# Side-chain swaps in a nanobody against a phage head-tail adaptor

The target is a putative phage head-tail adaptor of the SPP1 family.

Target sequence: MKKIGGNIDAVLQTRDGFTRNEIGEKIINWKDTAYLKGYIDYSTGESQYTNYDRKLQESTHVFTCDYCKDADIEAENARLIVKGKRYDVILIDNPMELNYQLEIFLKYSGVQRNGK

Starting nanobody, numbered sequentially along its chain: EVQLVESGGGLVQPGGSLRLSCAASGFTISSFFMGWFRQAPGQEREFVALITRGGSNKDYEDSAKGRFTISRDNAKNTVYLQMNSLKPEDTGVYFCAAFRFPGRPGDEEIYWGQGTQVTVSS

Backbone model:
Amino acid sequence: MKKIGGNIDAVLQTRDGFTRNEIGEKIINWKDTAYLKGYIDYSTGESQYTNYDRKLQESTHVFTCDYCKDADIEAENARLIVKGKRYDVILIDNPMELNYQLEIFLKYSGVQRNGK
Amino acid sequence: EVQLVESGGGLVQPGGSLRLSCAASGFTISSFFMGWFRQAPGQEREFVALITRGGSNKDYEDSAKGRFTISRDNAKNTVYLQMNSLKPEDTGVYFCAAFRFPGRPGDEEIYWGQGTQVTVSS
């Protein structure tokens, strides 16, 4: 199977519980769930391979990479870290369920600060 | 009829510059990754540059980095390759390609141009 490759490294992170700080606030723990290489681009909010048109209108970027089983997950509580920038995962799409590649629809949410 | 037509090739001295154009007709390039490939005589076609659908991510083969710039103008349905600091090893036929997914070059969703000759020679 031929890989798309890419020149952008990304870390997919998912929620791994929480801790409470000294004032009782919940601090989400994140774990590295997949290490990906692909391409990142501005999102048009459209994909011919998905039924989530309204959700896609909220996306700002799309990350395209080779299929990775560890990254083929539900988007809840997932984020992508790219070049120190943090993106909330809106949707992880496996076009036509063919396991060739993933399209990860993203909303930019800020600068990553020391793993947090 | 789907067609990609390259232009802008020619003979240039080492250190010179050329700008290649690739005009698409019969389809719109906005939903495609666009790329440039080159082929020297007796060799296989080699990747040179790729640009994503929206143009915000670009990728280059190692020897092209810092010398070549791929760009696209979706409104004109055209992709470009600006080639600076040209070297004799850049000589070859340059092909434009449009592909829906960059990891699936065997799919019917790949269109190729006819090529334009670039010759870098003293």

All structures and binding effects described here are computed, not measured.

1. I29F+G103P is predicted to improve binding over the starting nanobody. In CDR3, Gly103 only grazes the target's Lys2, Lys3, Ile4 and Gln101, whereas Pro103 rests against Ile4, as framework Phe37 now does too. Proline adds nonpolar surface and may stiffen the loop. Position 29 in CDR1 has no lasting target contact before or after, but neither swap is tested alone, so the credit cannot be assigned. This candidate becomes the running best.

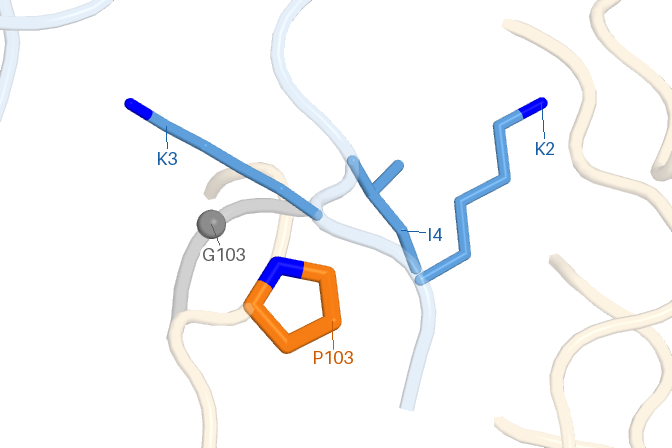
G103P beside target Lys2, Lys3 and Ile4, with the old side chain in gray, the new one in orange and target residues in blue. The close-ups each come from a single predicted structure, whose polar contacts are dashed; the discussion ignores those that don't recur across predictions.

2. P102W is predicted to impair binding severely. In CDR3, Trp102 keeps proline's contacts with target Ile4 and Tyr39 and adds a hydrogen bond from its backbone to Gln101. However, the nanobody's Phe33 loses target Tyr39 and Thr64, and its Phe37 loses Ile4. The large indole seems to disturb the neighboring packing, and proline stays.

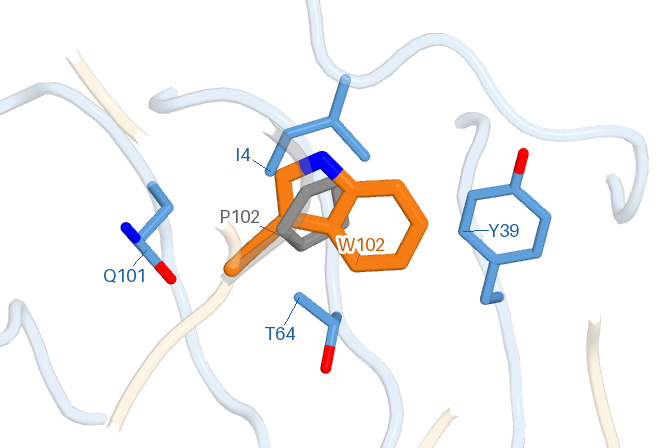
P102W with target Ile4, Tyr39, Thr64 and Gln101.

3. With G54A, binding is predicted to improve. This CDR2 position keeps its backbone hydrogen bond to target Asp41, and the new methyl group meets Tyr42. That small nonpolar addition plausibly outweighs the loss of a hydrogen bond between nanobody Arg100 and target Gln48. The swap joins the running best.

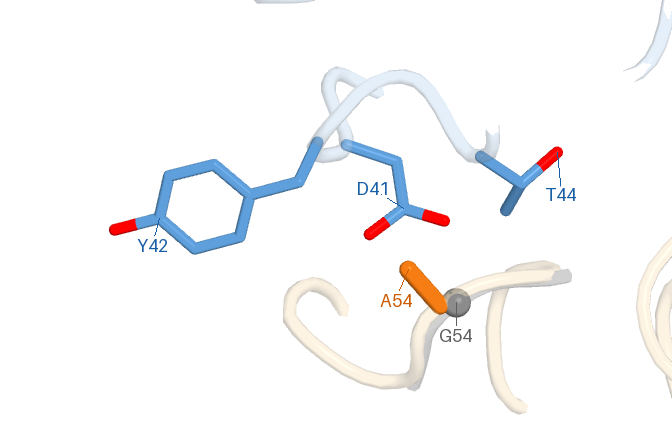
G54A near target Asp41, Tyr42 and Thr44.

4. A54Y is predicted to impair binding. Tyr54 preserves the backbone bond and spreads across target Asp41, Tyr42 and Thr44, but the nanobody shifts, separating its Phe33 from target Thr64 and its Phe37 from Met1 and Ile4. A methyl group apparently fits here, while a ring is accommodated only at a cost elsewhere. Alanine is retained.

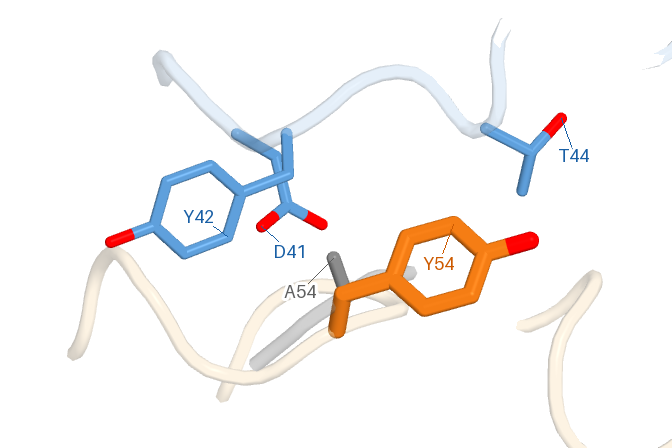
A54Y near target Asp41, Tyr42 and Thr44.

5. S31M leaves predicted binding essentially unchanged. Ser31 in CDR1 merely brushes target Glu46 and Gln48, while the longer methionine lies against Glu46 and Ser47. Meanwhile, nanobody Phe37 loses target Met1 and Ile4, so gain and loss may cancel. The swap is not carried forward.

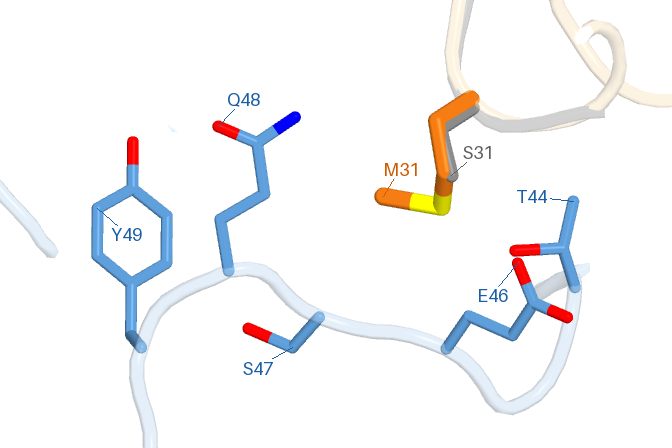
S31M alongside target Glu46, Ser47 and Gln48.

6. The candidate L50M+T52Y is predicted to impair binding greatly. In CDR2 of the running best, Leu50 touches target Ile4 and Tyr39, while Thr52 fits against Tyr39 and Asp41 and hydrogen-bonds to the latter. The candidate cannot be placed reliably on the target, so its contacts are unknown. Crowding by tyrosine is plausible, though methionine may contribute. Neither swap is kept.

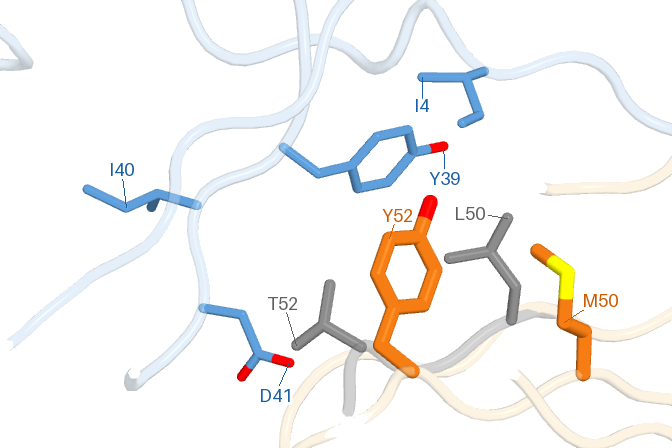
L50M+T52Y with target Ile4, Tyr39, Ile40 and Asp41.

7. T52R is predicted to impair binding sharply. Arginine might seem a natural partner for target Asp41, yet the model yields no trustworthy arrangement of the complex. Threonine reaches that carboxylate with a short side chain tucked beside target Tyr39, and a much longer one probably lacks room. The running best keeps Thr52.

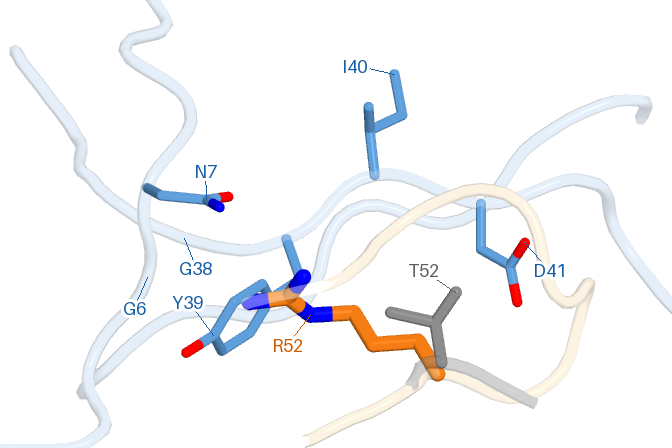
T52R, laid onto the earlier design's pose, near target Asn7, Tyr39, Ile40 and Asp41.

8. Predicted binding is about the same after P103W. Where Pro103 leans on target Ile4, tryptophan covers Gly5, Gly38, Tyr39, Thr64, Cys65 and Asp66. Nanobody Asp59 and Arg100 also gain hydrogen bonds to target Asn7 and Gln48, respectively. The contacts do not explain why this broader footprint brings no advantage. Pro103 remains.

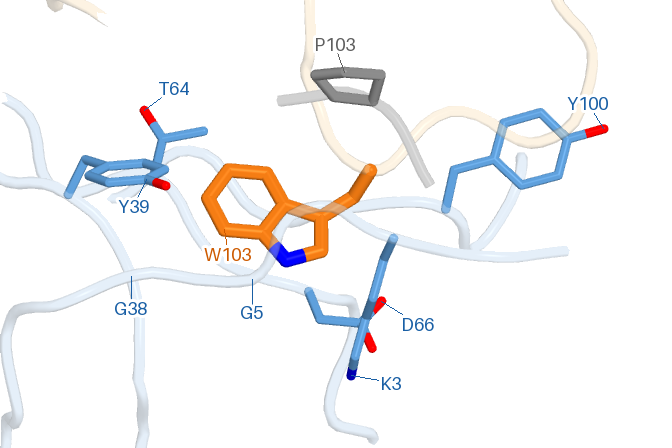
P103W among target Gly5, Gly38, Tyr39, Thr64 and Asp66, with the old binder laid onto the new pose.

9. F33L+P102H is predicted to impair binding. In CDR1, Leu33 keeps phenylalanine's contact with target Tyr39 but not with Thr64. His102 gives up proline's packing against target Ile4 and Tyr39 for hydrogen bonds involving Asp66, Tyr100 and Gln101. The nanobody moves, and its Phe101 loses target Pro95 and Glu103. The new polar bonds may not repay the lost packing, although the two swaps cannot be judged separately. Both are dropped.

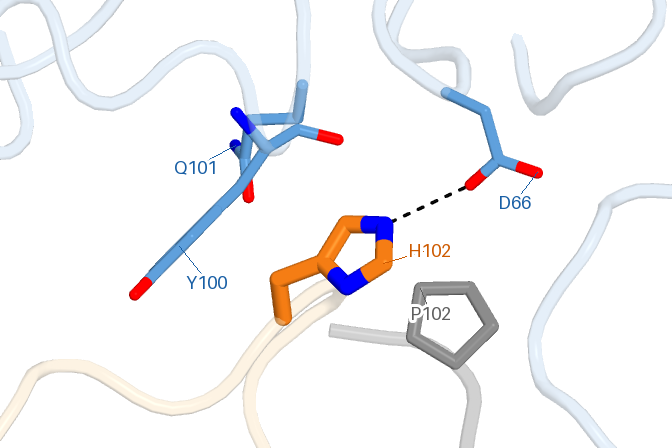
P102H with target Asp66, Tyr100 and Gln101, the old binder laid onto the new pose.

10. The swap F33S is predicted to impair binding. The Phe33 ring spans target Tyr39 and Thr64, whereas serine makes no persistent contact. The complex rearranges: nanobody Phe101 picks up target Ile4, but framework Phe37 and Phe47 lose it. This suggests that position 33 needs a large nonpolar surface to help seat the nanobody, and phenylalanine stays.

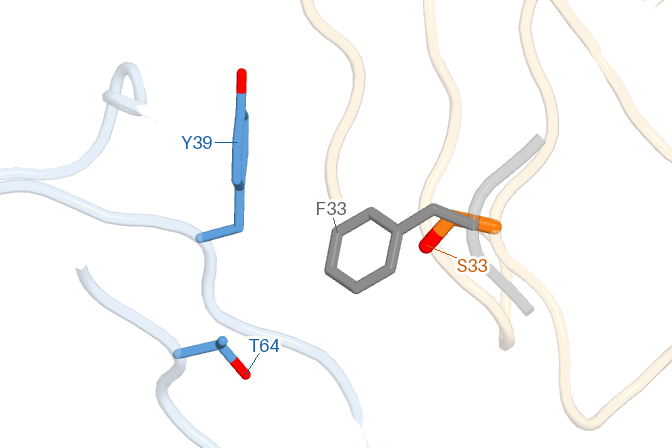
F33S opposite target Tyr39 and Thr64.

11. S56D is predicted to impair binding strongly. Ser56 in CDR2 hydrogen-bonds to target Asp41 through its backbone and its hydroxyl, and also touches Tyr42. Aspartate retains the backbone bond and the Tyr42 contact but replaces the hydroxyl donor with a negative charge close to Asp41. Repulsion between the carboxylates is the likely cause, and the swap is discarded.

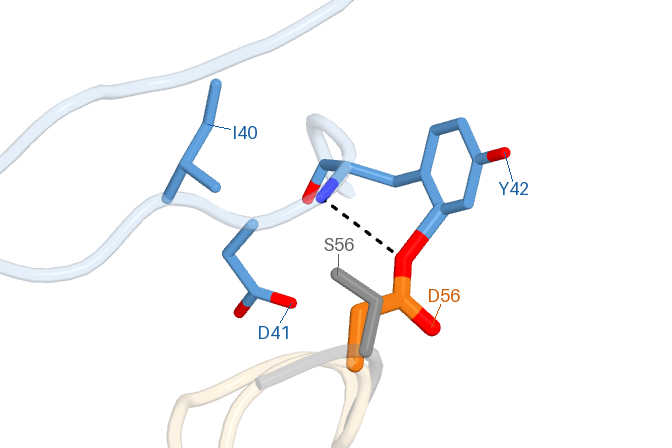
S56D beside target Ile40, Asp41 and Tyr42.

12. For T52K, the prediction is a large impairment of binding. No dependable binding geometry emerges to replace threonine's fit against target Tyr39 and Asp41. As with arginine, a complementary charge seems of little use on a side chain too long for the site. The running best is unchanged.

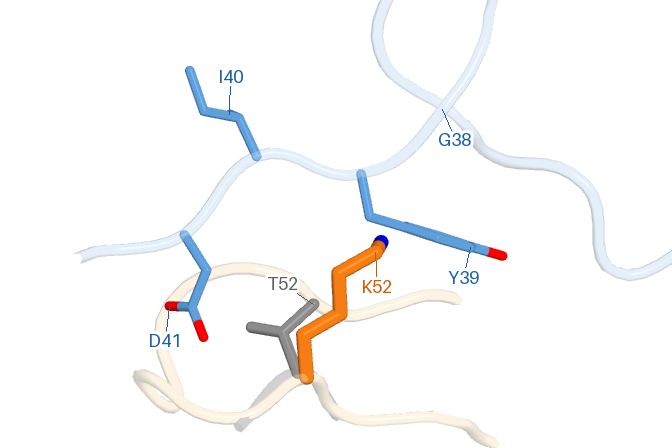
T52K, laid onto the earlier design's pose, near target Gly38, Tyr39, Ile40 and Asp41.

13. S30Q+G55R is predicted to impair binding. Ser30 in CDR1 hydrogen-bonds to target Glu46, but glutamine finds no stable partner. In CDR2, Arg55 only skims target Asp41, just as glycine does. The nanobody also shifts, with its Phe33 losing target Thr64 and its Phe37 losing Met1 and Ile4. The missing hydrogen bond, the loss of glycine's flexibility, or both could be responsible. Neither swap is adopted.

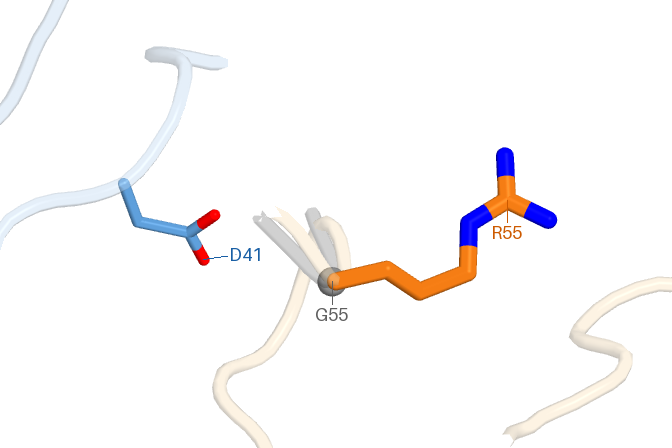
G55R with target Asp41.

14. N57Y is predicted to impair binding by a wide margin. Asn57 in CDR2 hydrogen-bonds to target Asn7 and the backbone of Ile40 while lying against Ile8 and Tyr39. Tyrosine preserves only the packing, and the nanobody's neighboring Lys58 and Asp59 also lose contacts with Asn7. The compact amide appears to hold this stretch in register with the target's strands, and it is retained.

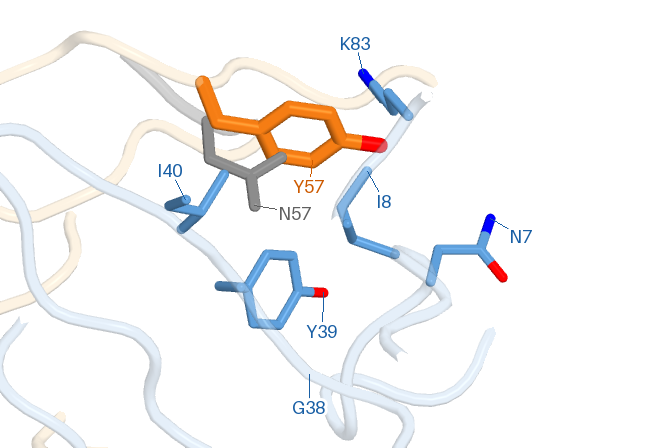
N57Y among target Asn7, Ile8, Tyr39 and Ile40.

15. With N57F, binding is predicted to be severely impaired. The modelled placement is too uncertain to assign contacts, but a phenyl ring cannot reproduce asparagine's hydrogen bonds to target Asn7 and Ile40. Together with the tyrosine result, this suggests that aromatic bulk is a poor substitute for those polar interactions. Asn57 stays.

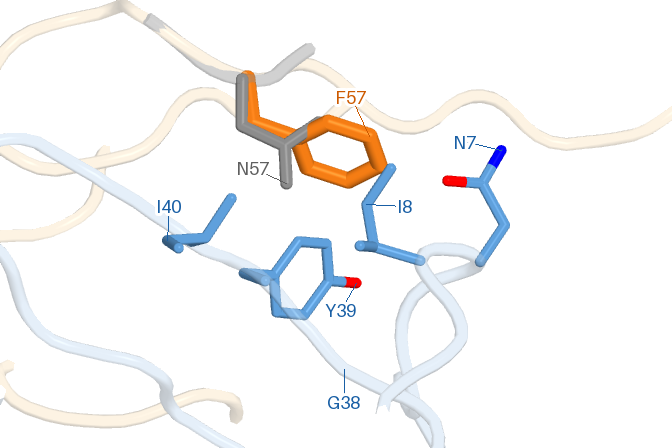
N57F among target Asn7, Ile8, Tyr39 and Ile40.

16. R104L+I110D is predicted to improve binding. In CDR3, Arg104 lies against target Tyr100, whereas Leu104 meets Tyr49. Ile110 has no regular partner, but Asp110 forms a salt bridge with target Lys2. The nanobody resettles, its Phe33 gaining target Ile4 and its Phe101 gaining Lys2, while framework Phe37 and Phe47 release Ile4. The charge pair, the leucine packing and the new seating may each help, though their effects are not separated. Both swaps enter the running best.

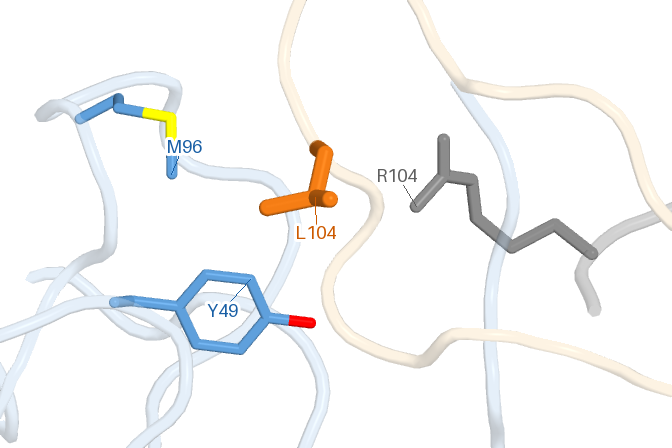
R104L near target Tyr49 and Met96, with the old binder laid onto the new pose.

17. T52L+P102F is predicted to impair binding. Leu52 still touches target Tyr39 and Asp41 but cannot supply threonine's hydrogen bond. Pro102, which in the running best now sits among target Tyr49, Pro95, Gln101 and Glu103, gives way to a ring facing Ile4, Tyr39 and Thr64. The pose changes, and nanobody Phe33 loses Ile4 and Tyr39. Displacement of Phe33 would echo P102W, but either swap could account for the result. Both are set aside.

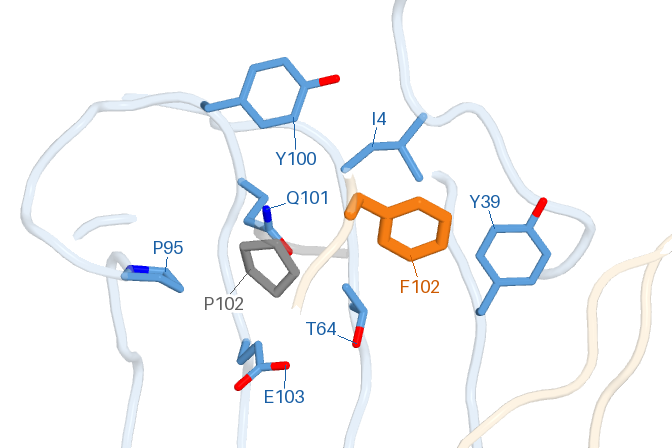
P102F with target Ile4, Tyr39, Thr64, Pro95, Gln101 and Glu103.

The best design overall is candidate 16, which carries I29F+G54A+G103P+R104L+I110D. It is predicted to bind far better than the starting nanobody, and its interface is modelled with confidence.

Final sequence: EVQLVESGGGLVQPGGSLRLSCAASGFTFSSFFMGWFRQAPGQEREFVALITRAGSNKDYEDSAKGRFTISRDNAKNTVYLQMNSLKPEDTGVYFCAAFRFPPLPGDEEDYWGQGTQVTVSS

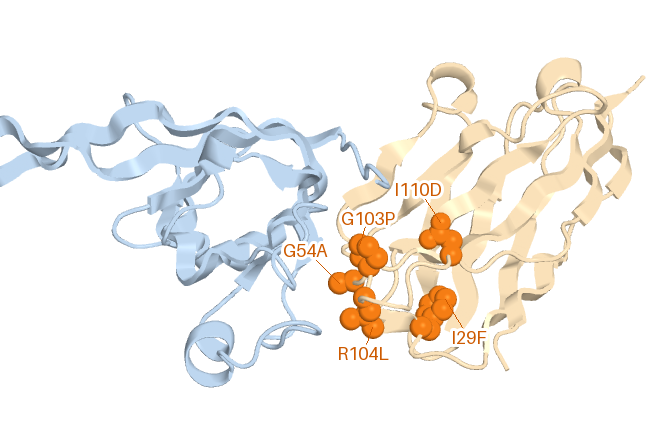
The final complex, with the target in pale blue, the nanobody in pale orange and side chains that differ from the start as orange spheres.

Against this target, the predictions favor a compact, largely polar CDR2 along the strands bearing target Asn7 and Tyr39 through Tyr42. The nanobody's Thr52 and Ser56 offer short hydroxyl side chains to target Asp41, and its Asn57 offers an amide to Asn7 and the Ile40 backbone. Alanine is preferred to glycine or tyrosine at position 54. Nanobody Arg53 pairs with target Glu103, and Asp59 hydrogen-bonds to target Asn7 and Tyr39, although neither nanobody residue is varied here.

Around this core, the predictions favor the nanobody's aromatic Phe33 against target Ile4 and Tyr39, and a compact proline at 102. They also favor Pro103, a nonpolar Leu104 by target Tyr49 and an acidic Asp110 by target Lys2, each introduced as part of a paired swap. They disfavor long or bulky side chains at 52, a negative charge at 56, aromatic rings at 54, 57 or 102, and a small polar residue at 33. Extra contact alone, as with Met31 or Trp103 on the nanobody, need not improve predicted binding.